# Nanobody substitutions against Vampirovibrio shikimate kinase

The target is shikimate kinase from Vampirovibrio: MNPSAPDPKTLKPSRIYLTGFMGAGKSTIGKILAQRMGYRFYDTDHLVVKGFHKPMSAIFAENGEAAFRKAELMVLKELAQRHQVIISTGGGTLVRDETFQIARQSGQLIYLRAPVSDLYERVIFSPKDRPQVDVPEEEATFRAYFEQRRHYYEQADLTVDTVHRKPDDVVQEILRKLSLEALDHA

The starting nanobody, numbered sequentially along its chain, is: QVKLQESGGGLVQPGGSLRLSCASSVPDFEILTLGWYRQAPGKQRELVAGISSGGSTNYADSVKGRFTISRDDAKNTVFLQMNSLTTEDTAVYYCNARLETPYGIFRYWGQGTQVTVSS

This is the structural model for those sequences.
Amino acid sequence: MNPSAPDPKTLKPSRIYLTGFMGAGKSTIGKILAQRMGYRFYDTDHLVVKGFHKPMSAIFAENGEAAFRKAELMVLKELAQRHQVIISTGGGTLVRDETFQIARQSGQLIYLRAPVSDLYERVIFSPKDRPQVDVPEEEATFRAYFEQRRHYYEQADLTVDTVHRKPDDVVQEILRKLSLEALDHA
Amino acid sequence: QVKLQESGGGLVQPGGSLRLSCASSVPDFEILTLGWYRQAPGKQRELVAGISSGGSTNYADSVKGRFTISRDDAKNTVFLQMNSLTTEDTAVYYCNARLETPYGIFRYWGQGTQVTVSS
């Protein structure tokens, strides 16, 4: 006798991936969302950095982007086997067919969207990044990188705008779009 | 370890010339934005010249017409040709590389090379 399978419409997703470009607030939103759902939170960039035992800038400078992407894929394959997890990904993580398909096939993919000019301002004016006089095309280069990857972000299962919003309000919209807001009334 | 290594500094008389070189061990050198910065005693570090991955250049007003930045991607090297030097050009000159990625904007600095212009 087979026990009845749970109704798919009453199940909350086992794995949620957050995608979007740098400056989108994926880790901040992801931590709050995980707390609200009772899920574990993982950040793929942090796990890759932890595996190399050096900061991301040193990985790129010493090992190169290809080495980072290989480790990133391994982390994603491991996380795709876990349950009740919120996975924050880097701006370059889910923008290749192989990594995108892992996320698409193993969980709900949520794009945290903001206009690229707002993302650029967040990255340049952060307390850890100081504006410098650089070549005139610096924003144009940032924008070009975003545009090359935009079509992967836009294929997410859900899109949530983040500009001029508090993190809690963004999380509340995510819960509403997942039909989960009634589950957190205790 | 990031390895940007400057060379070519030294002592020179006013009106003289020097050529600075910066060798890089950063993978994918051709996609970097490269630059030369300088810091005189008691002053903040300032941009002198920059060159994008596409070869577009920019210069501080104080060096336009006298300095030329160039890059040799086959040798992973960026150069600064400095002509018509004055005592105001005395500083430590730093090579800088900038990499913009969807993961972040990363900046790398060399150790610096001293340029001294004195009569």

All structures and effects on binding described here are computed, not measured.

## CDR3 and neighbouring CDR2

The first candidate changes the binder's Ser56 to Gly and Glu100 to Asp, and is less likely to bind, by the model. Ser56 only grazes target Glu137, whereas Glu100 rests against target Glu138, Thr141 and Tyr145 and hydrogen-bonds to the Phe142 backbone. Asp keeps the negative charge with less reach, which may matter, but the candidate has no reliable pose. The starting sequence remains the working design.

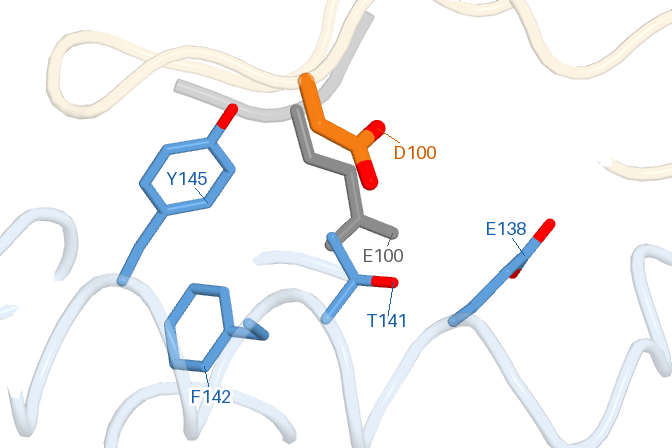
Glu100 to Asp beside target Glu138, Thr141, Phe142 and Tyr145, with the old side chain gray, the new one orange and target residues blue. Here and below, any dashes link polar atoms that lie close in one sampled model; the discussion ignores those that don't recur across predictions.

Substituting Arg98 to Asn, Glu100 to Arg and Phe106 to Met makes binding far less likely in the model. In the working design, Arg98 forms a salt bridge with target Glu138, and Phe106 covers target Met56, Ser57 and Phe60. Any relief of the repulsion between Glu100 and Glu138 is apparently not enough, though without a dependable pose the cause stays open.

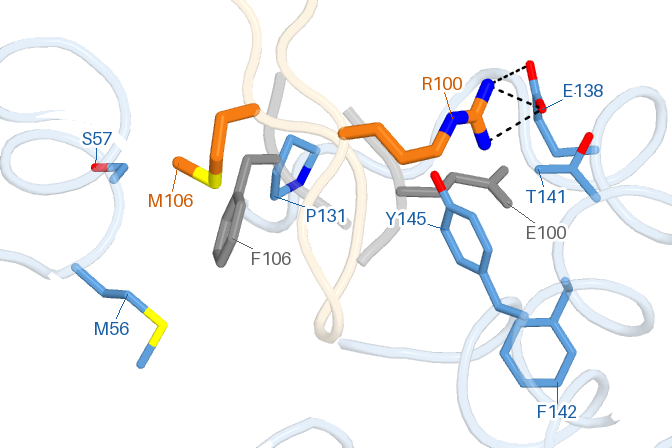
Glu100 to Arg and Phe106 to Met, with target Met56, Ser57, Phe60's neighbourhood aside, Pro131, Glu138, Thr141, Phe142 and Tyr145.

With Pro102 to Met, Phe106 to Tyr and Arg107 to Lys, the model again finds binding much less likely. Pro102, at the CDR3 tip, sits against target Phe21, Gly91, Gly92 and Arg149, while Arg107 hardly reaches Gln132. A longer, flexible tip residue or a hydroxyl on the Phe106 ring could disturb the fit, but no trustworthy pose emerges. Nothing is kept.

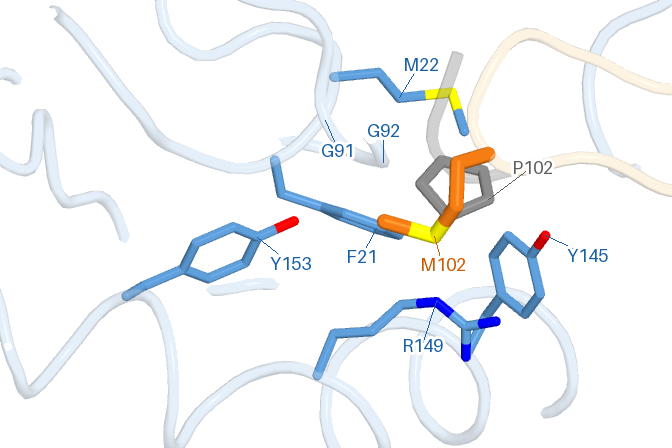
Pro102 to Met among target Phe21, Gly91, Gly92 and Arg149.

## The CDR1 rim and the CDR3 tip

Pro27 to Tyr with Pro102 to Asp is about as likely to bind as the working design, by the model, and is not adopted. In CDR1, Pro27 touches target Ala61 and Gly64. Tyr27 extends to Glu62 and Asn63, and its backbone, now with the NH that proline lacks, hydrogen-bonds to that of Ala61. Asp102 gains salt bridges with target Arg69 and Arg149, but loses proline's contacts with Phe21 and Gly91. Gains and losses may cancel.

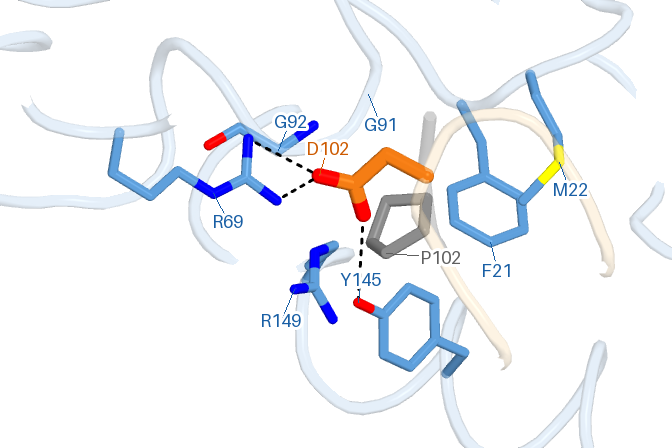
Pro102 to Asp near target Phe21, Arg69, Gly91, Gly92 and Arg149.

Pairing Pro27 to Tyr with Gly50 to Asn also leaves the modelled likelihood of binding essentially unchanged. Tyr27 again lies along target Ala61 to Gly64, and Asn50 in CDR2 hydrogen-bonds to target Glu137, where glycine only brushed Val135. These added contacts bring no evident benefit, and the working design stands.

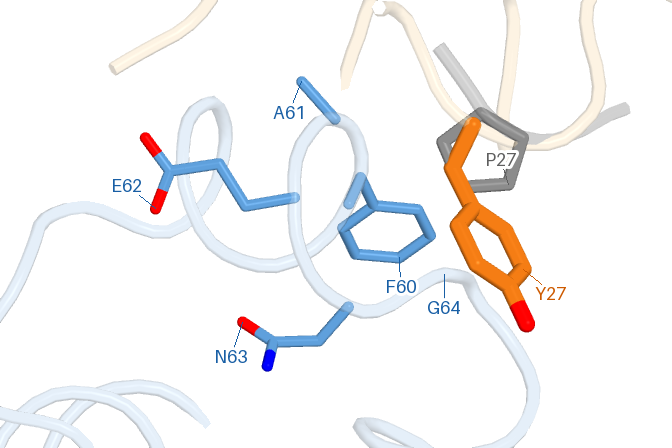
Pro27 to Tyr along target Ala61, Glu62, Asn63 and Gly64.

A candidate carrying Ser52 to Lys and Thr101 to His is far less likely to bind, by the model. Ser52 lies at the fringe near target Val135, while Thr101 leans on target Phe60. Both replacements are larger and might crowd the interface, but the model cannot place this candidate with confidence.

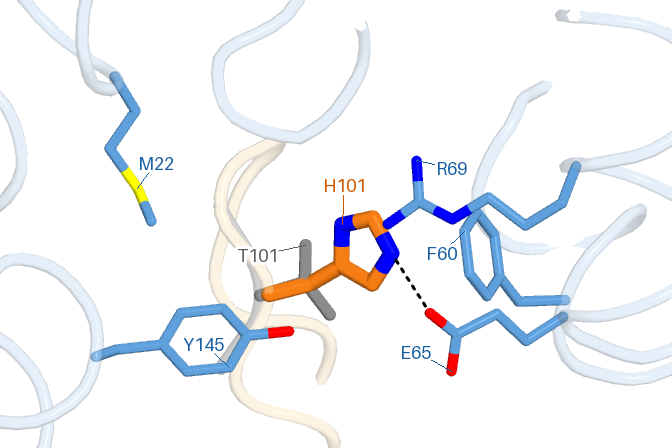
Thr101 to His near target Phe60, Glu65, Arg69 and Tyr145.

Pro27 to Tyr together with Arg98 to Leu is more likely to bind, by the model, and becomes the working design. Tyr27 repeats its backbone hydrogen bond with target Ala61. Leu98, at the base of CDR3, gives up the salt bridge with target Glu138 but still touches that residue, and framework Leu47 gains contact with target Val135. Since the earlier Tyr27 pairs were neutral, Leu98 plausibly contributes, although it is never tested alone.

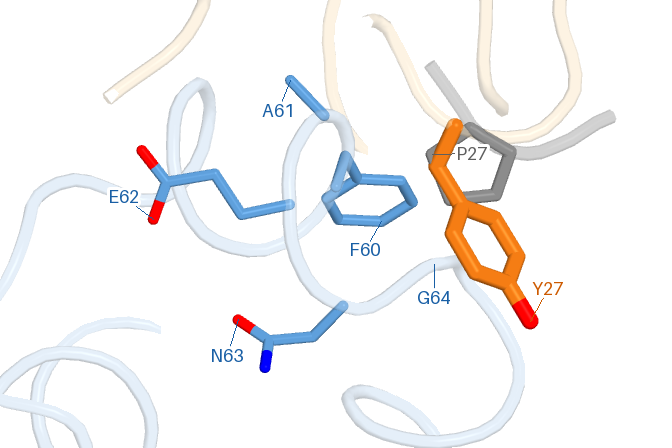
Pro27 to Tyr beside target Phe60 through Gly64.

## CDR3 from base to tip

Combining Gly50 to Asn, Glu100 to Ile and Pro102 to Asp makes binding more likely in the model, and all three carry forward. Ile100 keeps contact with target Glu138 and Thr141 and the backbone hydrogen bond to Tyr145. It loses the bond to Phe142, but removes a negative charge near Glu138. Asp102 pairs with target Arg69 and Arg149, despite nearby Glu65, while Asn50 only skims Val135 and Pro136. Framework Lys3 also gains a salt bridge with target Glu62. Better charge matching is a reasonable explanation, though the credit cannot be divided.

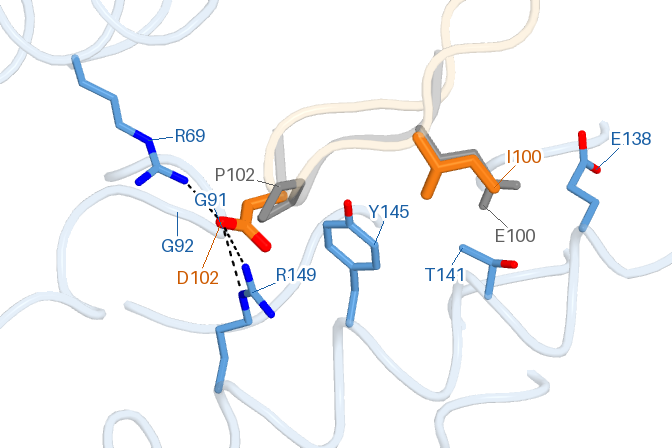
Pro102 to Asp and Glu100 to Ile, with target Arg69, Glu138, Thr141, Tyr145 and Arg149.

The model rates Thr101 to Phe, Asp102 to Val and Ile105 to Asn as much less likely to bind than the new working design. Valine cannot form the salt bridges of Asp102, Phe101 adds bulk beside target Phe60, and a polar amide replaces the isoleucine resting on target Tyr120, Val123, Glu138 and Phe142. Any of these could hurt, and no reliable pose separates them.

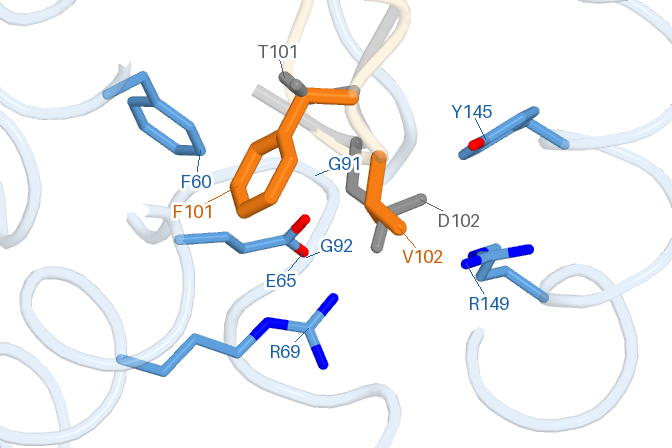
Asp102 to Val and Thr101 to Phe, overlaid on the earlier pose, near target Phe60, Arg69 and Arg149.

Leu98 to Pro with Arg107 to Gly is likewise far less likely to bind, by the model. Leu98 has little target contact in the working design, but Arg107 now forms salt bridges with target Asp129 and Glu138. Glycine cannot make these, and both substitutions may alter the loop's backbone. With no convincing pose, this remains conjecture.

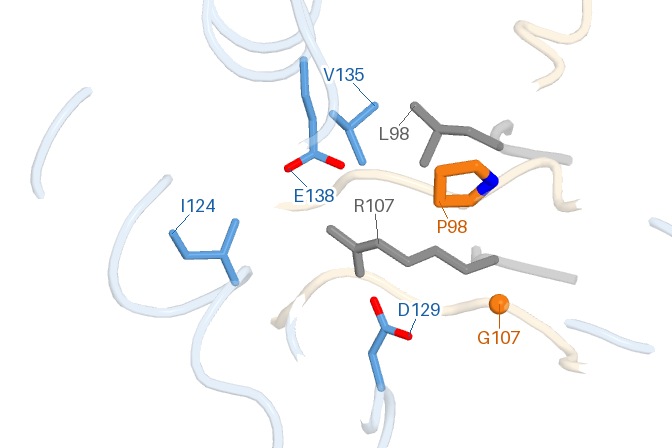
Arg107 to Gly and Leu98 to Pro, overlaid on the earlier pose, near target Asp129, Val135 and Glu138.

After Asp28 to Glu, Gly104 to Ser and Phe106 to Asn, modelled binding is much less likely, so the working design stays. Positions 28 and 104 are marginal contacts both before and after. Asn106, however, only grazes target Ser57, where the ring covered Met56, Ser57 and Phe60. Uncovering this largely nonpolar patch is the most visible cost, although losing the flexibility of Gly104 may also count.

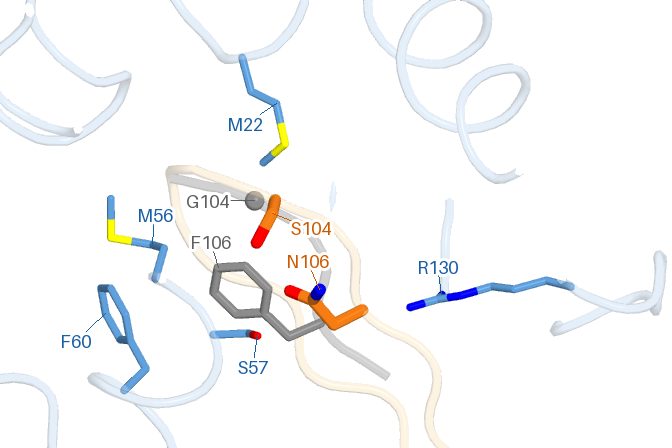
Phe106 to Asn and Gly104 to Ser, with target Met22, Met56, Ser57 and Phe60.

## The flanking loops and the Phe60 patch

Changing the binder's Ile31 to Arg and Thr57 to Ala gives a candidate that is more likely to bind, by the model, and it becomes the working design. Neither original residue has a steady target contact, nor does Ala57. Arg31 reaches from CDR1 to form a salt bridge with target Glu65, the acid lying close to binder Asp102. This pairing probably explains the gain and may ease that repulsion, though it is not isolated.

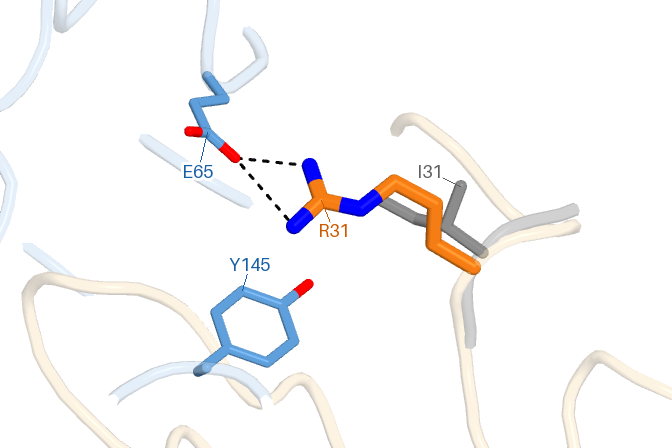
Ile31 to Arg near target Glu65 and Tyr145.

Ser52 to Val with Phe106 to Leu is less likely to bind, by the model, and is set aside. Position 52 stays on the periphery near target Glu137. Leu106 retains target Ser57 and Phe60 but no longer reaches Met56, suggesting that this patch prefers a broad ring to a smaller hydrophobic group.

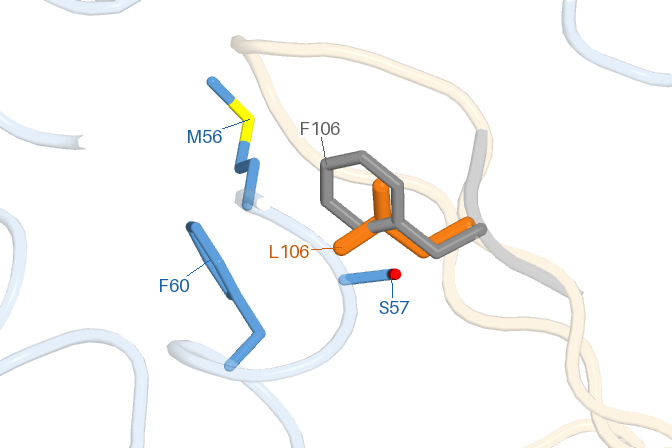
Phe106 to Leu against target Met56, Ser57 and Phe60.

For Ile100 to Leu, Asp102 to Asn and Phe106 to Arg, the model finds binding far less likely. The pose shifts, and Leu100 exchanges target Glu138 and Thr141 for Met22. Asn102 hydrogen-bonds to target Asp45, Arg69, Glu72 and Thr93, but the salt bridges are gone. Arg106 keeps only target Ser57, and binder Tyr103 leaves Phe60. The new hydrogen bonds apparently cannot replace the lost charge pairing and nonpolar packing.

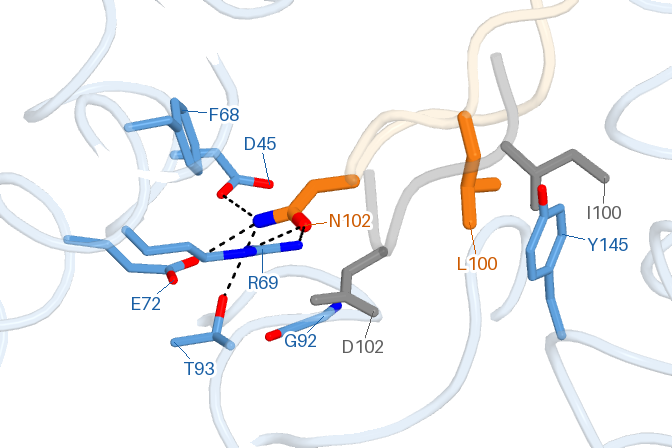
Asp102 to Asn and Ile100 to Leu, with the earlier binder overlaid on the new pose, near target Asp45, Arg69, Glu72 and Tyr145.

Tyr27 to Gln with Gly104 to Trp is much less likely to bind, by the model. Gln27 preserves the tyrosine's contacts, and Trp104 only brushes target Met22 and Met56. The losses appear on either side of the tryptophan: binder Tyr103 loses its packing on target Glu72 and its hydrogen bond to Gly92, and Ile105 leaves target Val123. A bulky residue in place of glycine may distort the CDR3 tip.

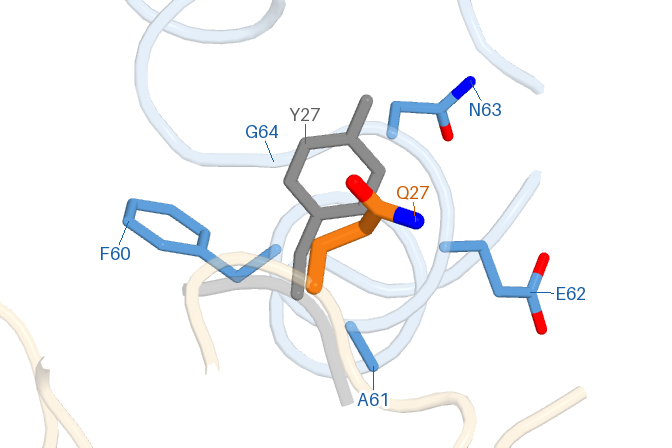
Tyr27 to Gln along target Phe60 through Gly64.

## The interface as a whole

The best design carries Pro27 to Tyr, Ile31 to Arg, Gly50 to Asn, Thr57 to Ala, Arg98 to Leu, Glu100 to Ile and Pro102 to Asp. By the model, it is far more likely to bind than the starting nanobody, and its interface is predicted with confidence.

Its sequence is: QVKLQESGGGLVQPGGSLRLSCASSVYDFERLTLGWYRQAPGKQRELVANISSGGSANYADSVKGRFTISRDDAKNTVFLQMNSLTTEDTAVYYCNALLITDYGIFRYWGQGTQVTVSS

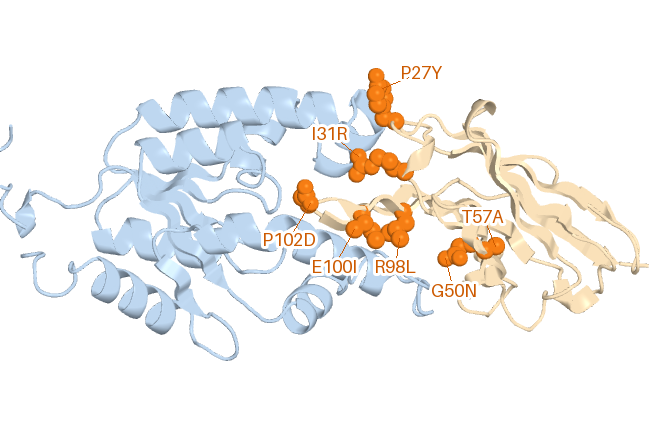
The final complex, with the target pale blue, the binder pale orange and side chains that differ from the start as orange spheres.

The predictions favor a binder whose CDR3 surrounds target Phe60 with Leu99, Thr101, Tyr103 and Phe106, with Tyr103 also hydrogen-bonding to target Glu72 and Gly92. They favor uncharged, branched side chains at binder positions 100 and 105, where isoleucines meet target Thr141 and Tyr145, and Val123 and Phe142, respectively. Charges are best matched locally: binder Asp102 with target Arg69 and Arg149, Arg31 with Glu65, Arg107 with Glu138, and Lys3 with Glu62. At the rim, binder Tyr27 and Tyr108 lie against target Ala61.

The predictions disfavor replacing Phe106, enlarging Thr101 or Gly104, making position 105 polar, and removing the charge from Asp102 or Arg107. Every such substitution is tested alongside others, so these are tendencies rather than isolated effects.